Scientist: A tyrosine on one of the target's helices has two of the binder's phenylalanines resting against it. The target is a RelE/ParE family toxin from a type II toxin-antitoxin system in Alphaproteobacteria, and the binder is a nanobody, numbered sequentially rather than by an antibody scheme.

The target sequence is MTKRYRTTREAENDIIRLYLEGYERFGPNQADVYAAGLIAAIEMLAEHPTMVRERRELKPPVRIHRYGSHVIVYMIEDQGIAILRVRYGRENWSGDPLGRRNT

The starting nanobody is QVQLVESVGGLVQPGDSLRLSCAASGPTTRILSMAWFRQVPGKEREFVSHIVFFGYTTYADSVEGRFTISRDSAKRTVYLQMNTLAPEDTAAYYCAAAIGGGLFSVGESAFDSWGQGTLVTVSS

This is the structural model for those sequences.
């Protein structure tokens, strides 16, 4: 067992969508590089969970890390981190970080 | 419809190595991940390893360090290099592909397409 993070179903679907959009816009090589970098960023957050401050002004309070055109929304758990969403950076994520009102 | 064809398995001795391949055809640009599962008769299929289309890999604890999943540059064929085989590795090995999932959750239900399976026997 090597993982120190888990993803929600919503976060997995977010990653699938960003990959397919990147594939469509930029082709498979660039989409692969971007997605691999996103996974590396998630792994770095799992190794250093508290390097990004908790945004207690958000509802619910979460941690936000920017990667490229996206933000990674996560929280710390007992056994690592939970990746809750991966939002496009231009979305109104600050008012609804988990996207519950937009589904 | 994605179609998956595994290589022929084999009969080997303990300590031997064997390499399986799985070739995908059809709309392969939609594949997000490919995986290997195995099944001993009378038991449930168990996860062995998977590779996500952009290169991320995972392994079951029972095979980590001995098995390696890889893919070709065209991402149409995945391989399972099985080293240091033991009798407990005897099983039917299945290739699987996920269109709408299988990035992090690796249960059987995450995979949409399955090969017919190939038998690997490690003699005692």
């Amino acid at each position: 067992m090597t993982k120190r993070y888990r993803t929600t179903r919503e976060a997995e679907n977010d990653i699938i969508r960003l990959y397919l959009e990147g594939y469509e816009r930029f082709g498979p090589n660039q989409a692969d590089v971007y997605a691999a970098g996103l996974i590396a960023a998630i792994e770095m957050l799992a190794e250093h969970p508290t390097m990004v401050r908790e945004r207690r002004e958000l509802k619910p309070p979460v941690r936000i890390h920017r990667y490229g055109s996206h933000v990674i929304v996560y929280m710390i758990e007992d056994q690592g981190i939970a990746i809750l969403r991966v939002r496009y950076g231009r979305e109104n994520w600050s008012g609804d970080p988990l996207g519950r009102r937009n589904t | 419809q994605v179609q998956l064809v595994e290589s022929v398995g084999g009969l080997v001795q303990p300590g031997d190595s064997l390499r399986l391949s799985c070739a995908a055809s059809g709309p392969t640009t939609r594949i997000l991940s490919m995986a290997w599962f195995r099944q001993v008769p009378g038991k449930e299929r168990e996860f062995v390893s998977h590779i996500v289309f952009f290169g991320y890999t995972t392994y079951a604890d029972s095979v980590e360090g001995r098995f390696t999943i890889s893919r070709d540059s065209a991402k149409r064929t995945v391989y399972l290099q099985m080293n240091t085989l033991a009798p407990e590795d005897t099983a039917a090995y299945y290739c699987a592909a996920a269109i709408g999932g299988g990035l992090f959750s690796v249960g059987e239900s995450a995979f949409d397409s399955w090969g017919q399976g190939t038998l690997v026997t490690v003699s005692s």

How do they meet?

Colleague: That tyrosine is the target's Y19, and the phenylalanines are F53 and F54 in the binder's CDR2 loop. Nearby, binder Y56 reaches target K3, Y5 and I39. CDR3 lies against the helix bearing target E12, I15 and I16, and the strand bearing Y5 and T7. All structures and changes in binding here are computed, not measured.

Scientist: In CDR1, binder L32 rests on target I16. Does L32R reduce predicted binding?

Colleague: No, it holds, and the starting sequence remains the working design. Arginine still lies against I16, perhaps using its long carbon stem. Elsewhere, binder Y56 gains a hydrogen bond to target E43, while G102 loses one to target E12.

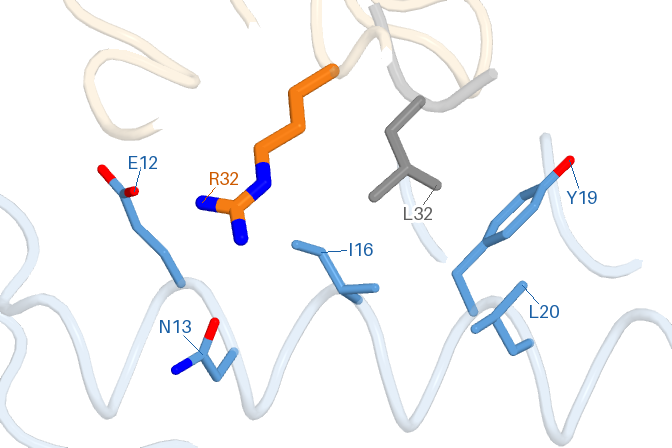
L32R beside target E12, I16 and Y19, with the old side chain gray, the new one orange and the target's residues blue. Each close-up shows one of several predicted models, with close polar atoms joined by dashes; only those that persist from model to model count as bonds in the text.

Scientist: Binder F54 sits among target Y19, D32, A35 and I39. Does F54I represent an improvement in predicted binding?

Colleague: No, a regression, and the complex can no longer be modelled with confidence. A shorter, branched side chain probably cannot cover what the flat ring spans between the helices.

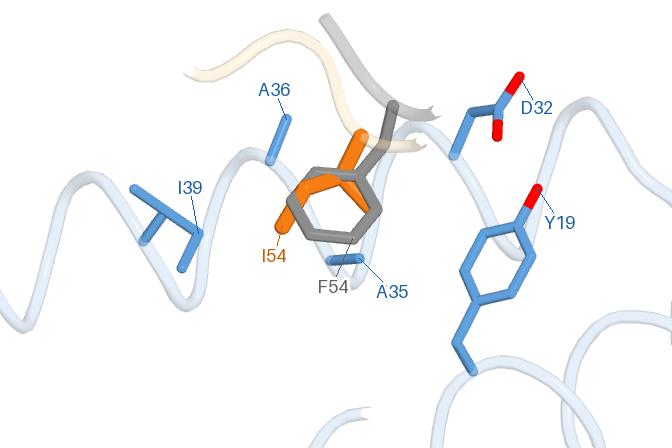
F54I with target Y19, D32, A35 and I39.

Scientist: The next trial is F54I+G100A. Binder G100, in CDR3, only grazes target I16. Is the pair an upgrade over the working design?

Colleague: No, it's a predicted downgrade, again without a reliable placement. F54I is unfavorable alone, and the alanine does not rescue it.

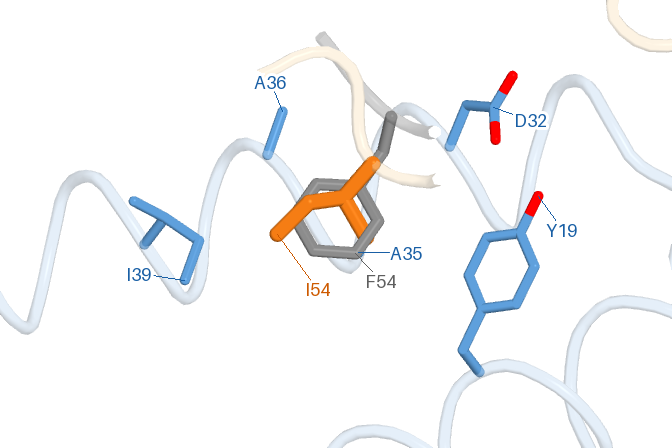
The F54I replacement of F54I+G100A, with target Y19, A35 and I39.

Scientist: In CDR3, binder L103 lies against target E12, I15 and I16, and its backbone hydrogen-bonds to E12. Is the interaction likely to be reinforced by L103M?

Colleague: Yes, likely reinforced, and this becomes the working design. Methionine keeps the same partners. Binder Y56 gains a hydrogen bond to target E43 and F104 a backbone bond to target K3, though F104 leaves Y5 and L32 eases off I16. The flexible, unbranched chain may let the loop settle better.

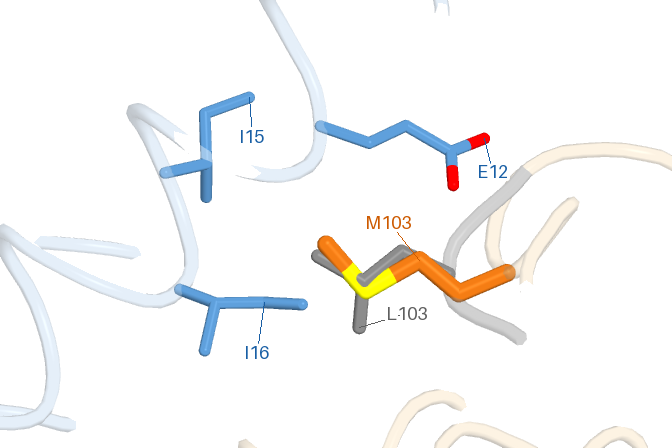
L103M with target E12, I15 and I16.

Scientist: Binder F54 now rests on target Y19, A35 and I39. Would F54N help or hurt?

Colleague: Hurt, and badly, by prediction. No dependable pose emerges. A small polar amide is presumably a poor cover for this largely nonpolar patch.

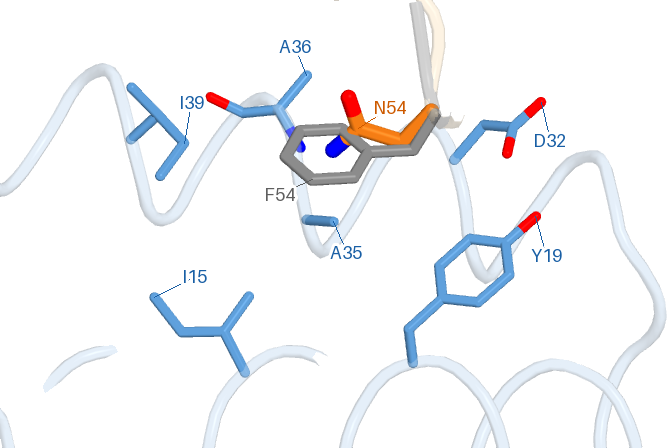
F54N laid onto the earlier design's pose, with target Y19, A35 and I39.

Scientist: Binder Y56 leans on target I39 and E43, hydrogen-bonding to the latter, while T58 brushes target M1 and K3. Does Y56S+T58V reduce predicted binding?

Colleague: Yes, sharply, and the placement is uncertain. Serine lacks tyrosine's reach and valine lacks threonine's hydroxyl, but their effects can't be separated here.

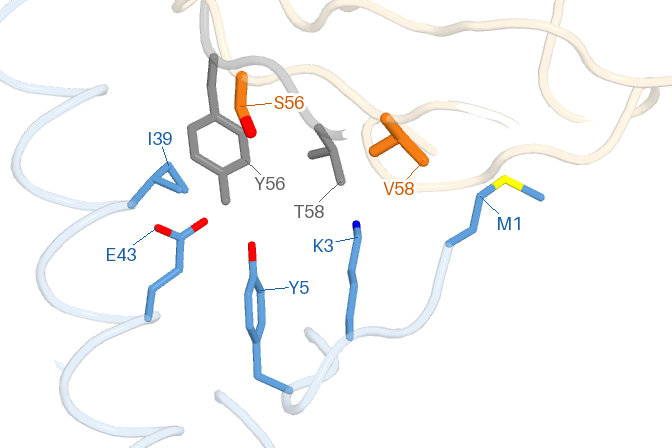
Y56S+T58V with target M1, K3, I39 and E43.

Scientist: Binder L32 now just skims target I16, and F54 still covers Y19, A35 and I39. Does L32E+F54L represent an improvement?

Colleague: No, a large predicted regression, with no trustworthy pose. Losing the ring would fit the other results at position 54, though a negative charge beside I16 could contribute too.

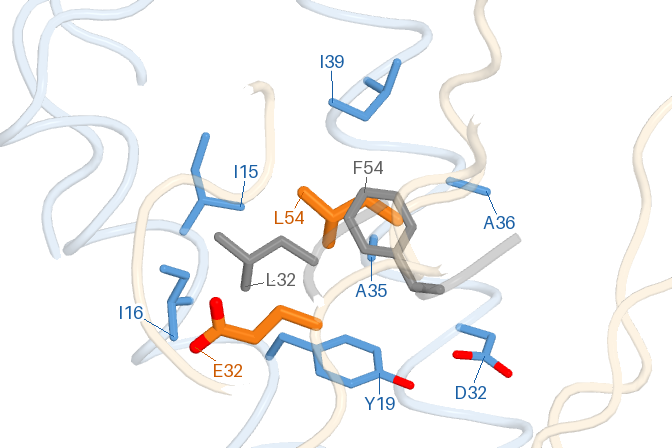
L32E+F54L with target I16, Y19, A35 and I39.

Scientist: Binder G101 makes only glancing contact with target E12, as L32 does with I16. Is L32I+G101D an upgrade?

Colleague: No, it's a steep predicted downgrade, and the binder has no convincing placement. Aspartate might repel E12 or restrict a loop that relies on glycine's flexibility, but the isoleucine can't be cleared.

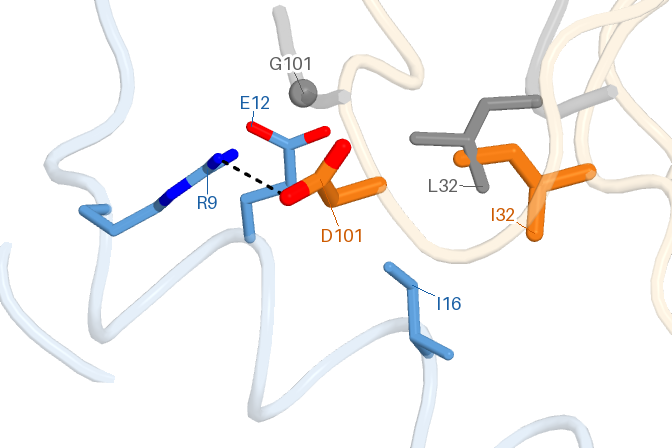
L32I+G101D with target R9, E12 and I16.

Scientist: Farther along CDR3, binder V106 touches target M1. Is the interaction likely to be reinforced by V106Y?

Colleague: No, likely left as is, so we keep valine. Tyrosine reaches target K3 as well as M1, but the added contact brings no predicted gain.

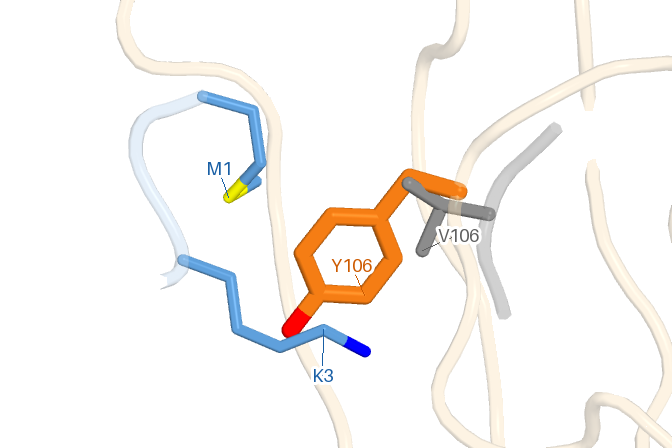
V106Y with target M1 and K3.

Scientist: Would L32M help or hurt, given the leucine's faint contact with target I16?

Colleague: It is predicted to hurt, and the pose becomes unreliable. So light a contact doesn't explain that, especially as arginine was tolerated in the starting design.

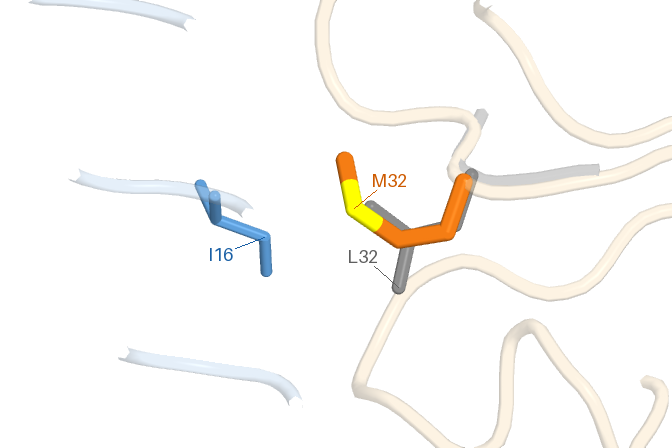
L32M beside target I16.

Scientist: Back at binder V106, against target M1, does V106L reduce predicted binding?

Colleague: No, it increases it, and V106L joins L103M in the working design. Leucine rests on target K3, and binder Y56 picks up target A36, while M103 slips off I15. Tyrosine also reached K3, so the difference may lie in how leucine's shape fits.

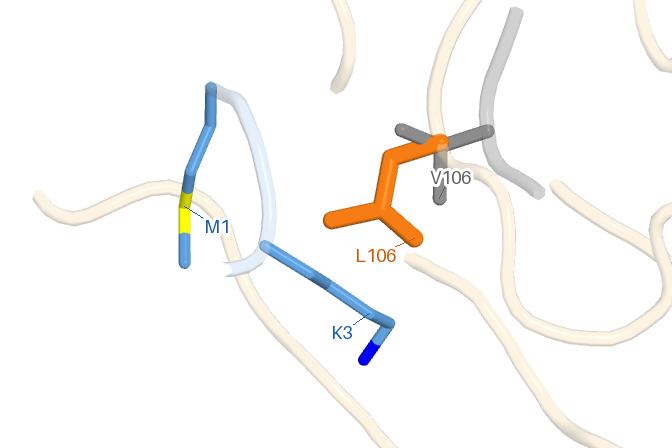
V106L with target M1 and K3.

Scientist: Binder Y56 now lies along target A36, I39 and E43, keeping its hydrogen bond, and Y59 grazes target M1. Does Y56K+Y59R represent an improvement?

Colleague: No, a severe predicted regression, with no credible pose. Two rings give way to flexible positive chains. Y56 has more contact to lose, but this trial doesn't isolate it.

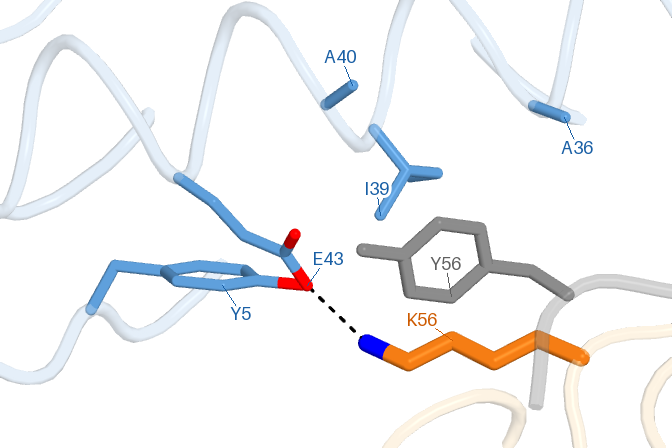
The Y56K replacement of Y56K+Y59R, with target A36, I39 and E43.

Scientist: Binder T58 now hydrogen-bonds to target K3. Is T58G an upgrade?

Colleague: No, it's a predicted downgrade. Glycine makes no lasting contact. Binder M103 regains target I15, but F54 and Y56 lose target A36, and framework F47 loses M1. Threonine probably helps hold CDR2 in position.

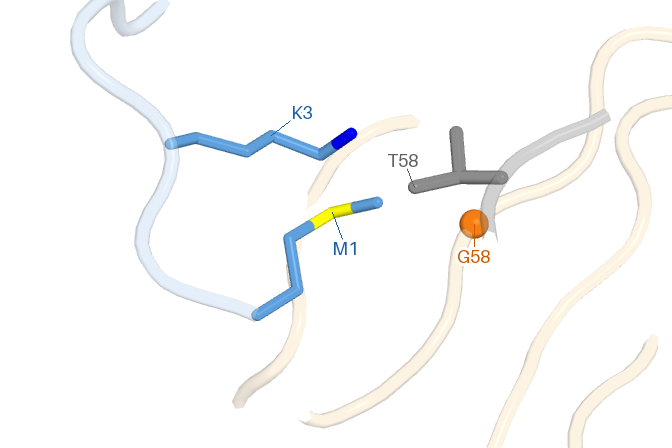
T58G with target M1 and K3.

Scientist: The backbone of binder G100 now hydrogen-bonds to target R9, and F104 contacts target Y5, T7, E12, I15 and I39. Is the interaction likely to be reinforced by G100R+F104L?

Colleague: Yes, likely reinforced, and both enter the working design. Arginine has no persistent target contact. Leucine keeps Y5 and I39 and forms a backbone hydrogen bond to target K3, while binder M103 returns to I15. A smaller side chain may seat the loop better, but neither replacement can take the credit alone.

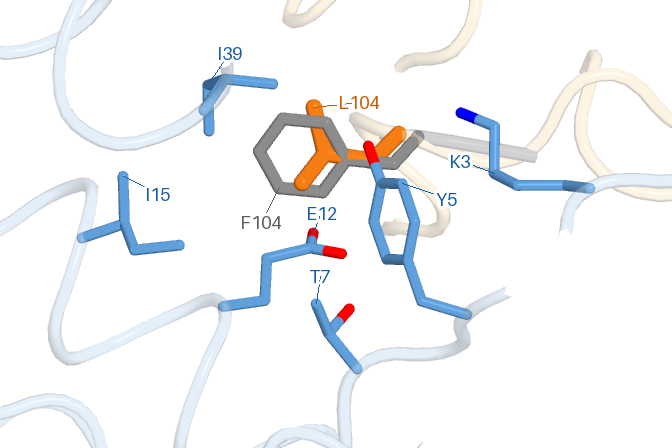
The F104L replacement of G100R+F104L, with target K3, Y5, I15 and I39.

Scientist: Binder L32 sits just within reach of target E12 and I16. Would L32Y help or hurt?

Colleague: Hurt, the prediction says. Tyrosine does settle against I16, so the contacts leave the decline unexplained.

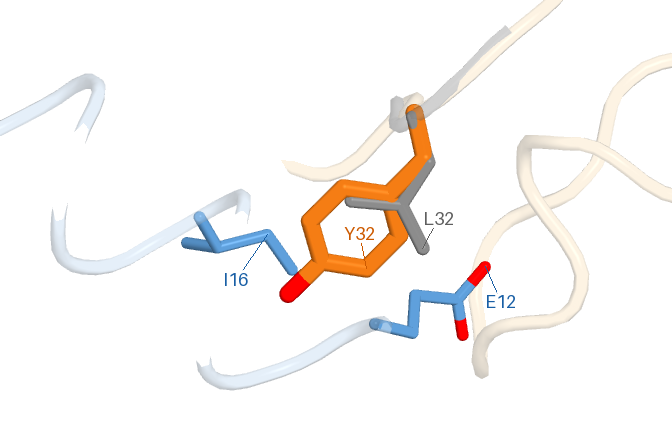
L32Y with target E12 and I16.

Scientist: Binder Y56 now spans target A36, I39, A40 and E43, with its hydrogen bond to E43. Does Y56K by itself reduce predicted binding?

Colleague: Yes, greatly, and no pose is convincing. Lysine could in principle pair with E43, but that apparently cannot replace a broad ring lying along the helix.

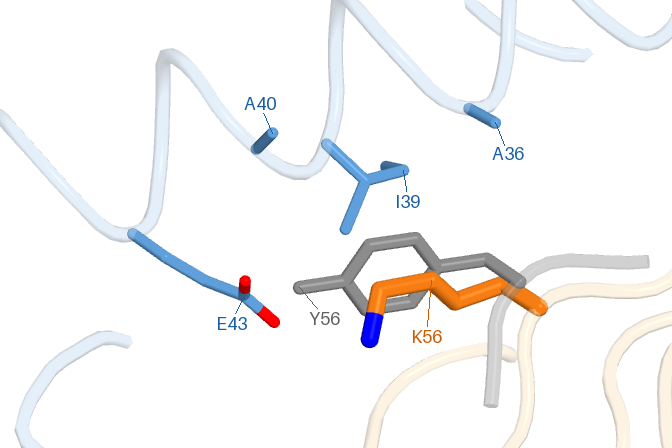
Y56K with target A36, I39, A40 and E43.

Scientist: Binder G102 hydrogen-bonds to target E12 through its backbone. Does G102F represent an improvement?

Colleague: No, a large predicted regression. Phenylalanine keeps the bond and presses on E12 and I15. But binder M103 shifts from I15 to target Y5 and I39, and L104 loses Y5 and its bond to K3. The ring seems to push its neighbors out of their places.

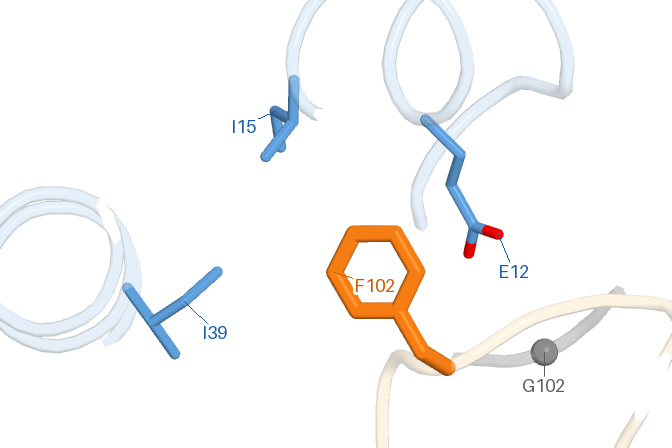
G102F with target E12, I15 and I39, the old binder laid onto the new pose.

Scientist: Is Y56E an upgrade, in place of the ring that lies along target A36, I39 and A40 and bonds to E43?

Colleague: No, it's a heavy predicted downgrade, without a dependable pose. Glutamate may repel E43, but since lysine also fares badly, the missing tyrosine is the likelier common cause.

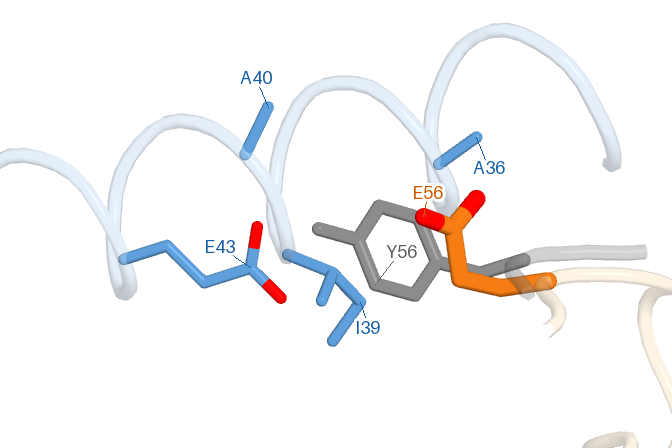
Y56E with target A36, I39, A40 and E43.

Scientist: Which design comes out best overall?

Colleague: The one carrying G100R+L103M+F104L+V106L. Its interface is modelled with confidence, and it is predicted to bind far better than the start.

Its sequence is QVQLVESVGGLVQPGDSLRLSCAASGPTTRILSMAWFRQVPGKEREFVSHIVFFGYTTYADSVEGRFTISRDSAKRTVYLQMNTLAPEDTAAYYCAAAIRGGMLSLGESAFDSWGQGTLVTVSS

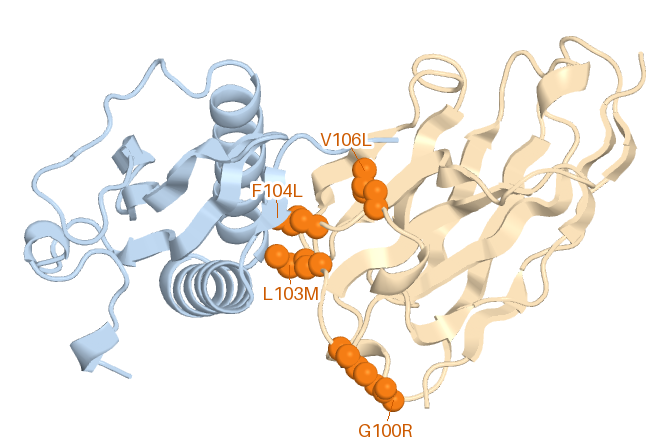
The whole final complex, with the target pale blue, the binder pale orange and the side chains that differ from the start as orange spheres.

Scientist: So what does this target want from a binder?

Colleague: The predictions favor aromatic rings in CDR2: F54 between target Y19 and the helix carrying A35 and I39, and Y56 along that helix, with a hydroxyl for E43. Binder T58 is worth keeping. F53 on target Y19, F47 on M1 and a salt bridge from framework R71 to target D32 complete that side, though none of those three is varied.

In CDR3, they favor glycine at 102 and methionine at 103, both offering backbone hydrogen bonds to target E12, with the methionine against I15. Leucine at 106 suits target M1 and K3. Leucine at 104 fits against Y5 and I39, though it is tested only alongside R100.

They argue against giving up the rings at 54 and 56, putting either charge at 56, or adding bulk at 102, and no replacement improves on L32. Extra contact alone is a poor guide, since the rings tried at 32, 102 and 106 all touch more of the target without improving predicted binding.